Mutating a minibinder against an acyl carrier protein

The target was an acyl carrier protein from the Microgenomates group.

Target sequence: MDYFDQLRKLISEQFSIPEDSIEEDSLLDEDLSITDLDLEDLITQIQKKFDILIPAEEIPSFKKVSDIVAFLYNHAEGQQQS

Starting minibinder sequence: ESEAIRELREFVREVRRVAEEAVKEPSPEAIKELKELIQDMRRFLRVLKEIYPDSPAVKELVEMAKDIWELKVEAKANQ

All structures and effects described here came from computational prediction, and none was confirmed by experiment.

The first mutant, R46Y/A65Y/W69Y, was predicted to destabilize the complex severely relative to the starting design, which remained the baseline. On the binder's second helix, R46 had formed a salt bridge with the target's D41. On its third, A65 had grazed target S16, and W69 had covered target I17, P18 and S21. The mutant could not be placed reliably, so the lost charge and the new ring shapes could not be judged separately.

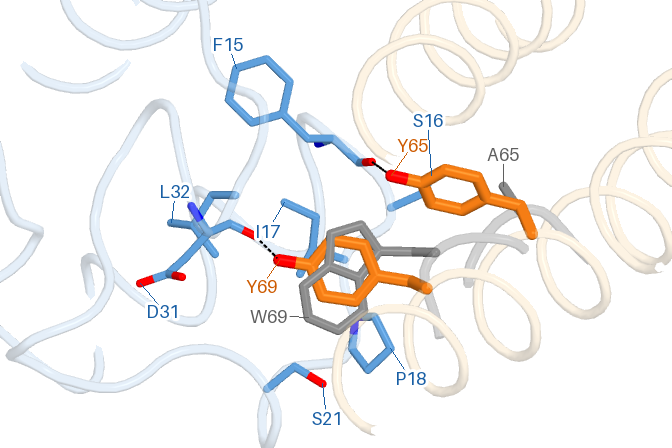
W69Y and A65Y are shown near target S16, I17 and P18, with old side chains in gray, new ones in orange and target residues in blue. The close-ups each come from a single predicted structure, whose polar contacts are dashed; some don't hold up in repeat predictions, and the text doesn't count them.

V73E, on the third helix, was expected to help, and it became the baseline. The valine had made no consistent contact, and the glutamate only brushed the target's D31. Elsewhere, binder K66 gained a salt bridge to target E13, while binder K35 lost its bridge to target D29. The benefit may have been indirect, since the glutamate's own contact did not explain it.

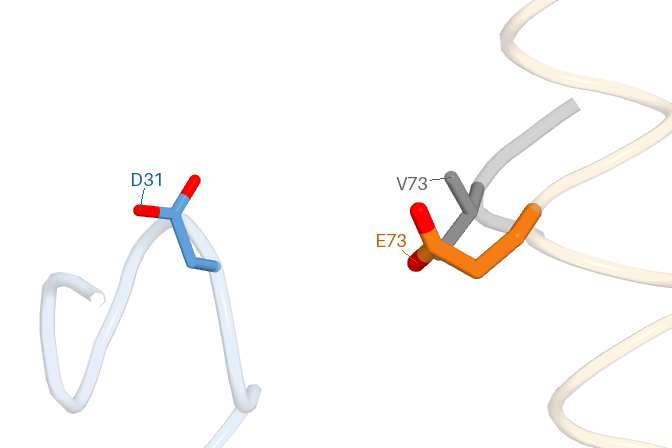
V73E is shown beside target D31.

With R42Y, predicted binding was far weaker, and the mutation was dropped. From the second helix, the arginine had lain against the target's F15 and hydrogen-bonded to the backbone of F15, L32 and S33. The tyrosine mutant had no dependable bound structure. A guanidinium group can donate hydrogen bonds to several carbonyls at once, which a rigid phenol probably could not imitate.

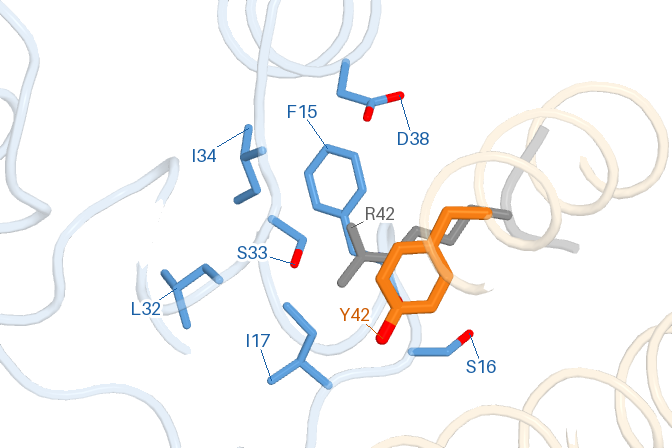
R42Y is shown among target F15, I17, L32 and S33.

Q39R/K66M/E70Y was predicted to stabilize the complex and was carried forward. R39 settled against the target's S33, which the glutamine had only skimmed. M66 gave up the salt bridge to target E13 but still covered S16, I17 and P18, a plausible home for a nonpolar chain. E70 had sat near the like charge of target D20, whereas Y70 hydrogen-bonded to it and kept the contact with P18. Binder R42 and R43 also gained salt bridges to target D38. Relieving repulsion made chemical sense, but no mutation could take sole credit.

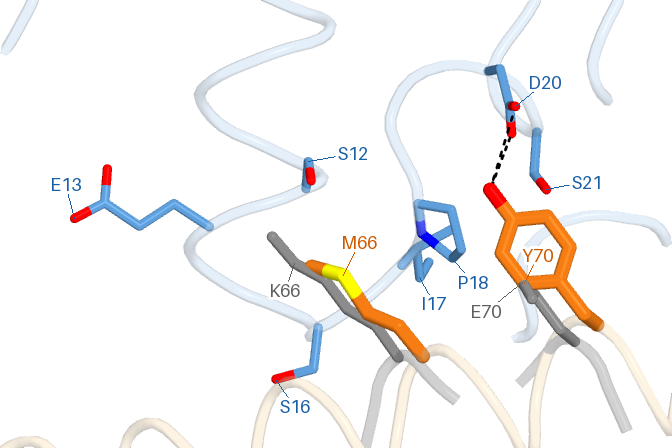
K66M and E70Y are shown near target S16, I17, P18 and D20.

K35L/R42V/W69F was expected to hurt badly and was set aside. L35, on the second helix, lost the lysine's hydrogen bond to the backbone of target E30. V42 still touched target F15, but the arginine's backbone bonds and its bridge to D38 were gone. F69 stayed on target I17 and P18 without the tryptophan's hydrogen bond to S21. Each mutation removed a donor, and new target contacts from binder R46, K72 and K76 apparently did not compensate.

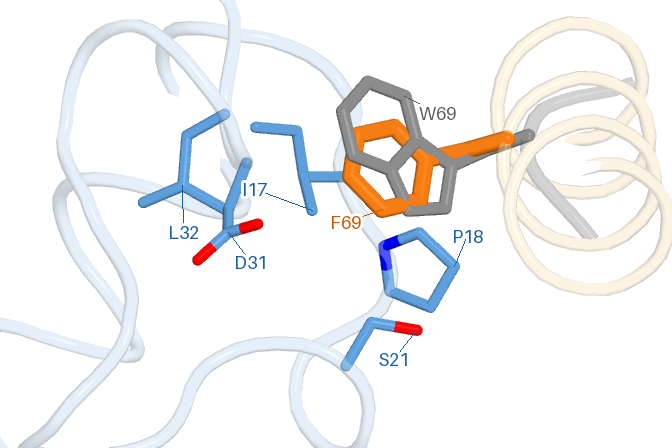
W69F is shown with target I17, P18, S21 and L32.

Predicted binding was weaker for R46Q/K49L/Y70F, so the baseline stood. Q46 found a hydrogen bond to the backbone of target Q14, but L49, further along the second helix, lost the lysine's bond to the backbone of target E13 and made no lasting contact. F70 kept target P18 but, lacking a hydroxyl, let go of D20. Either lost bond could have mattered.

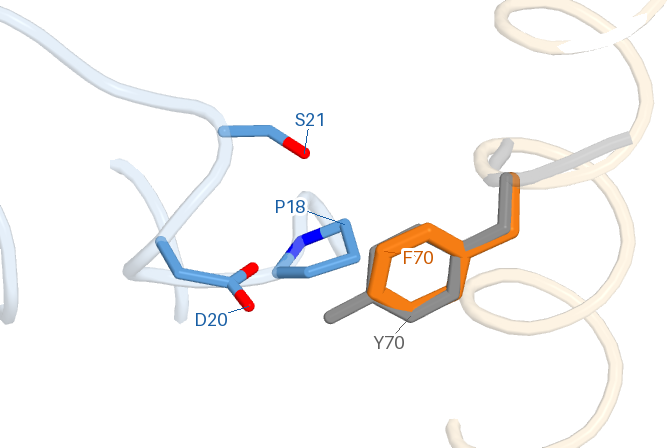
Y70F is shown beside target P18, D20 and S21.

R39S/R42H was predicted to destabilize the complex greatly and was not kept. S39 exchanged contact with the target's S33 for a hydrogen bond to D38. H42 touched target F15 and I17 and bonded to the F15 backbone, but lacked the arginine's links to L32, S33 and D38. Histidine seemed too short to span the site, and the pair also removed positive charge facing an acidic surface.

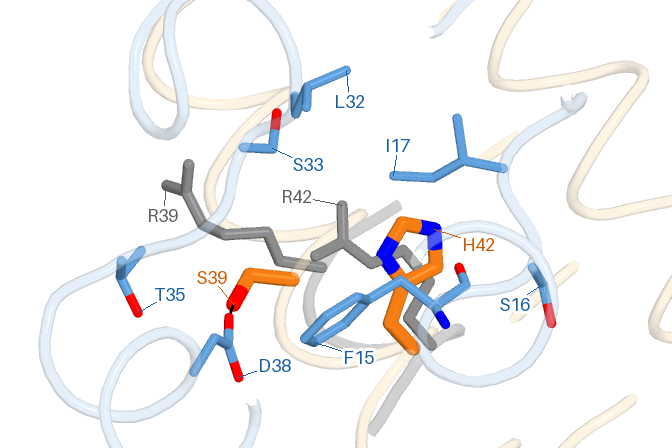
R42H and R39S are shown near target F15, L32, S33 and D38.

M66P left predicted binding much weaker and was discarded. The methionine had stretched across target S16, I17 and P18, while proline reached only P18. Binder K35 also lost its bond to the backbone of target E30. Proline lacks the amide hydrogen that a helix relies on, so it may have distorted the third helix as well as shrinking the contact.

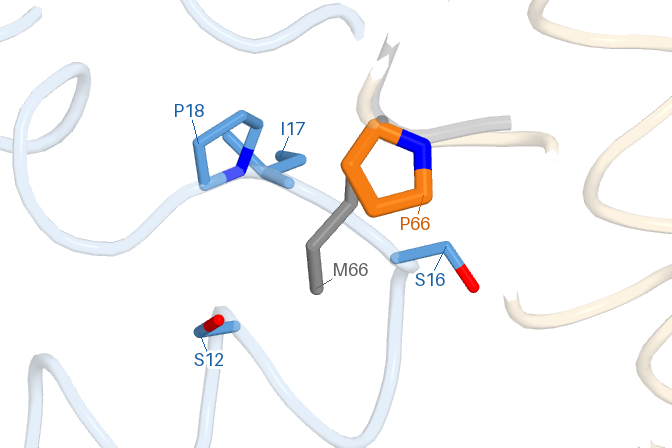
M66P is shown with target S16, I17 and P18.

For W69H/K72Y, predicted binding was stronger, and this mutant became the baseline. H69 lost the tryptophan's contacts with target S21 and D31 but held on to I17, P18 and L32. A turn further along the third helix, Y72 hydrogen-bonded to the backbone of target E30, where the lysine had merely grazed D31. Binder K35 switched from target E30 to a salt bridge with D29, and R39 gained one with D36, although R42 lost its bridge to D38. The smaller ring may have let the helices settle differently, but neither mutation was tested alone.

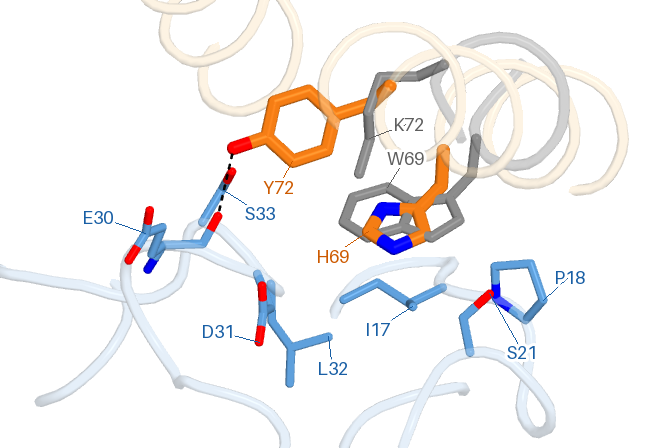
W69H and K72Y are shown near target I17, P18, E30 and L32.

R46N/M66Y was expected to make little difference, and the baseline was retained. N46 gave up the salt bridge to target D41 and bonded to the Q14 backbone instead. Y66 covered target S16, I17 and P18 just as methionine had. Binder K49 gained a hydrogen bond to target S16, while R39 lost S33 and D36. Both mutated positions appeared tolerant, unless gains and losses had cancelled.

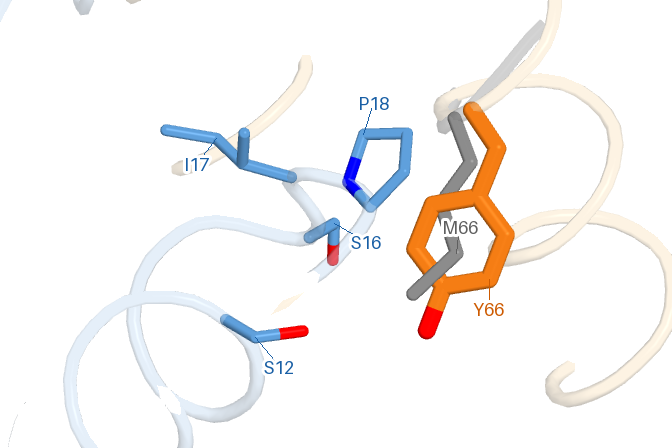
M66Y is shown against target S16, I17 and P18.

R42H/L45F was expected to hurt substantially and was rejected. H42 touched target F15 and bonded to the S33 backbone, but lost the arginine's bonds to the F15 and L32 backbone. On the same helix, F45 found no stable partner, where leucine had brushed target S16. Binder R39 also lost its bridges to target D36 and D38, suggesting that the disturbance spread along the helix.

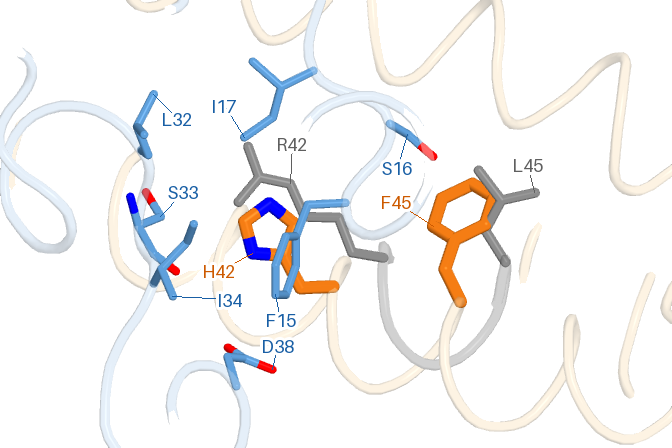
R42H and L45F are shown near target F15, S16, L32 and S33.

L45M left predicted binding essentially unchanged and was not adopted. Like leucine, methionine only skimmed the target's S16, so this position seemed peripheral. A new hydrogen bond from binder Y72 to target S33 brought no evident benefit.

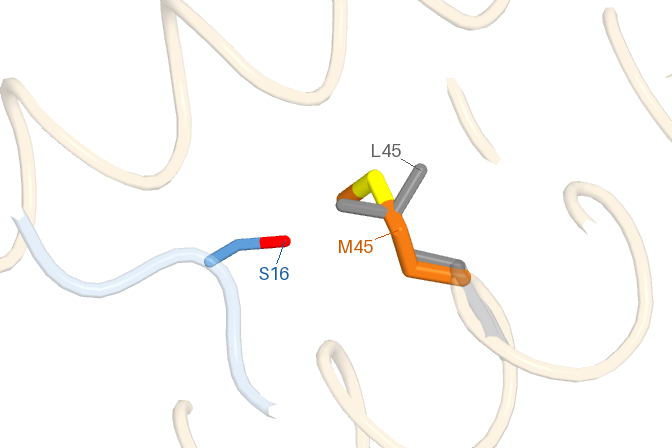
L45M is shown beside target S16.

R42E/K49E/E73P was predicted to destabilize the complex drastically, and the baseline stayed. R42 had bonded to the backbone of target F15 and L32, K49 had formed a salt bridge with target E13, and E73 had by now acquired a hydrogen bond to target S21. No credible bound arrangement emerged. Reversing positive charges against an acidic target and putting proline into a helix were both plausible causes.

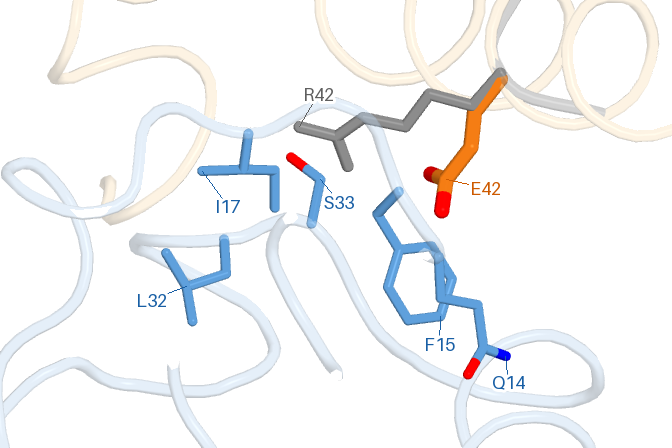
R42E, laid onto the earlier design's pose, is shown near target F15, I17, L32 and S33.

Predicted binding was also far weaker for R42V/H69M/Y70K, which was abandoned. It removed R42's bonds to the target backbone, the H69 ring lying on target I17, P18 and L32, and Y70's hydrogen bond to target D20. The complex was too uncertain to reveal any new contacts. Every earlier replacement of R42 had fared poorly, so the valine was a suspect, leaving the other mutations hard to judge.

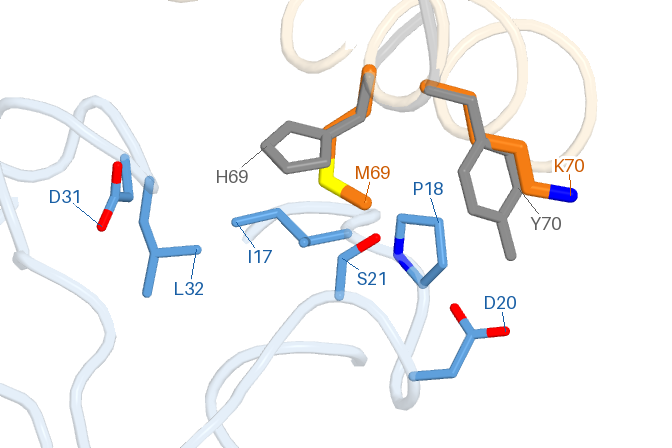
H69M and Y70K, laid onto the earlier design's pose, are shown near target I17, P18, D20 and L32.

K35Y/V62T was expected to hurt and was not carried forward. Y35 still lay against the target's D29 and S33, but a neutral hydrogen bond to D29 replaced the lysine's salt bridge and backbone bond. On the third helix, T62 grazed target S16 as valine had. The lost charge seemed the likelier cause, though it was not isolated.

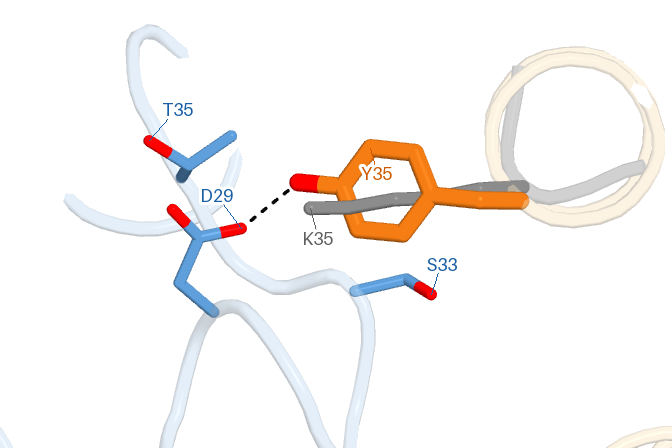
K35Y is shown with target D29, S33 and T35.

K35R had no appreciable effect on predicted binding, and the lysine stayed. Arginine made less surface contact with target D29 and S33 but preserved both the salt bridge and the backbone hydrogen bond to D29. Either long, positive side chain appeared to serve.

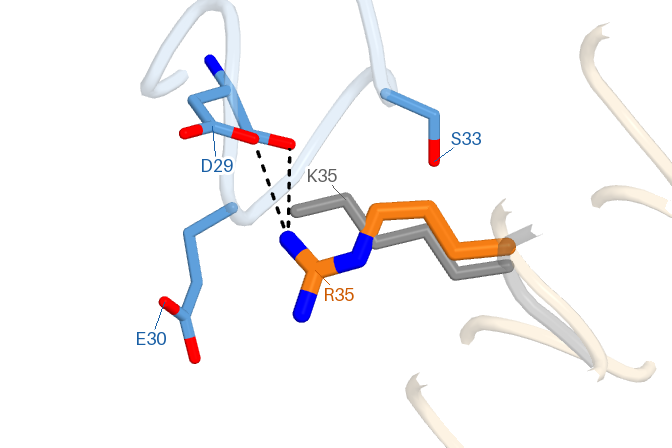
K35R is shown near target D29, E30 and S33.

K35H/E73L was predicted to destabilize the complex and was dropped. H35 hydrogen-bonded to both the side chain and the backbone of target D29 but, being mostly neutral, formed no salt bridge. L73 lost the glutamate's bond to target S21, although binder H69 picked one up. This again fitted a preference for charge at position 35, with a possible cost from the leucine too.

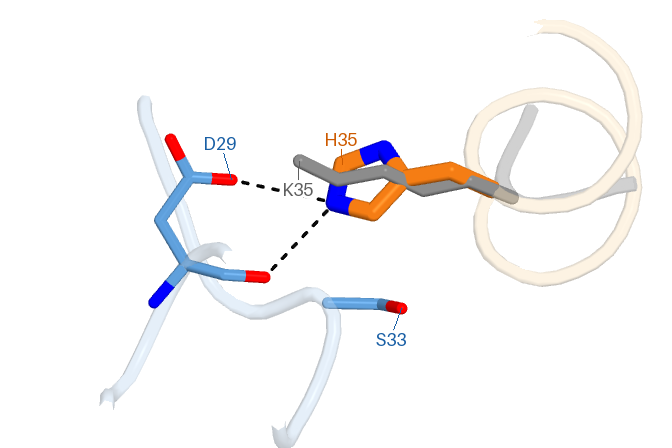
K35H is shown beside target D29 and S33.

M66V/H69L/Y72H was expected to hurt heavily, leaving the baseline in place. M66 and H69 had together covered the target's surface around I17 and P18, and Y72 had reached the backbone of target E30. The mutant could not be positioned with confidence. Shorter side chains at 66 and 72 and the missing ring at 69 may have loosened the third helix's fit, but there were no contacts to confirm this.

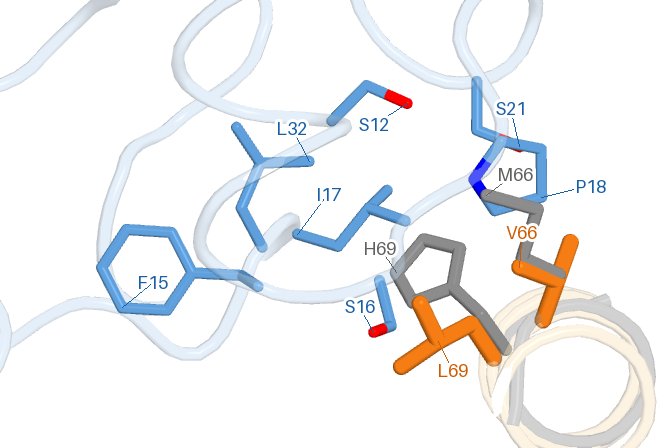
H69L and M66V, laid onto the earlier design's pose, are shown near target S16, I17, P18 and L32.

K35M/R42K gave weaker predicted binding and was not kept. M35 retained target S33 but lost D29. K42 still lay against target F15 and I17 and bonded to the L32 backbone, losing the bond to F15, while binder R39 lost its bridges to target D36 and D38. The penalty was smaller than in the other R42 mutants, perhaps because lysine preserved both reach and charge.

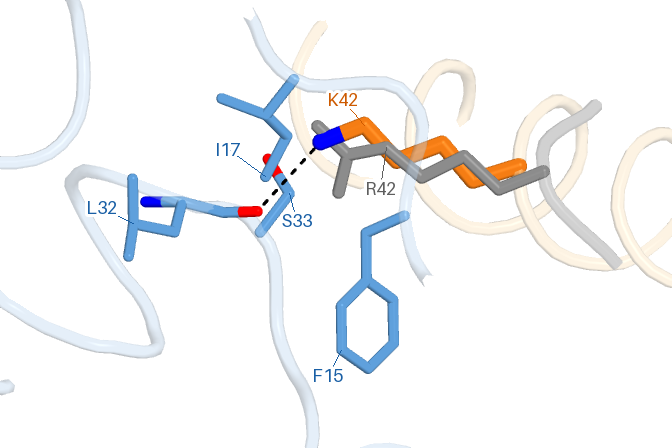
R42K is shown among target F15, I17, L32 and S33.

The best design overall was Q39R/K66M/W69H/E70Y/K72Y/V73E, with a confidently modelled interface and much stronger predicted binding than the starting design.

Final sequence: ESEAIRELREFVREVRRVAEEAVKEPSPEAIKELKELIRDMRRFLRVLKEIYPDSPAVKELVEMAMDIHYLYEEAKANQ

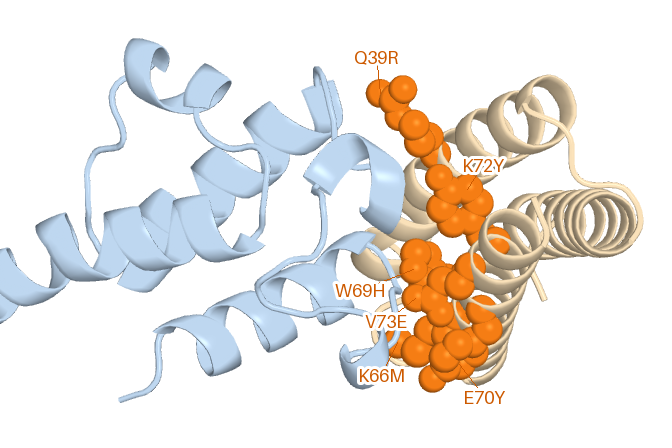
The final complex is shown with the target in pale blue, the binder in pale orange and the side chains that differ from the start as orange spheres.

Above all, the predictions favored arginine at binder position 42, lying against target F15 and I17 and donating hydrogen bonds to the loop backbone. Around it, they favored a positive second helix: lysine or arginine at 35 for target D29, R39 for D36 and D38, R43 for D38, and K49 for E13. R46 paired with target D41 but appeared more replaceable, and position 45 took leucine or methionine equally well.

On the third helix, the predictions favored covering the target's I17 and P18 with methionine, or possibly tyrosine, at 66 and histidine at 69. Polar partners completed the interface, with Y70 for target D20, Y72 and K76 for the edge at E30 and D31, and E73 for S21. Most of these preferences came from combined mutations and were less certain individually. The changes to avoid, by these predictions, were replacing R42, neutralizing position 35, stripping or reversing positive charges opposite the target's acidic residues, and putting proline in the third helix.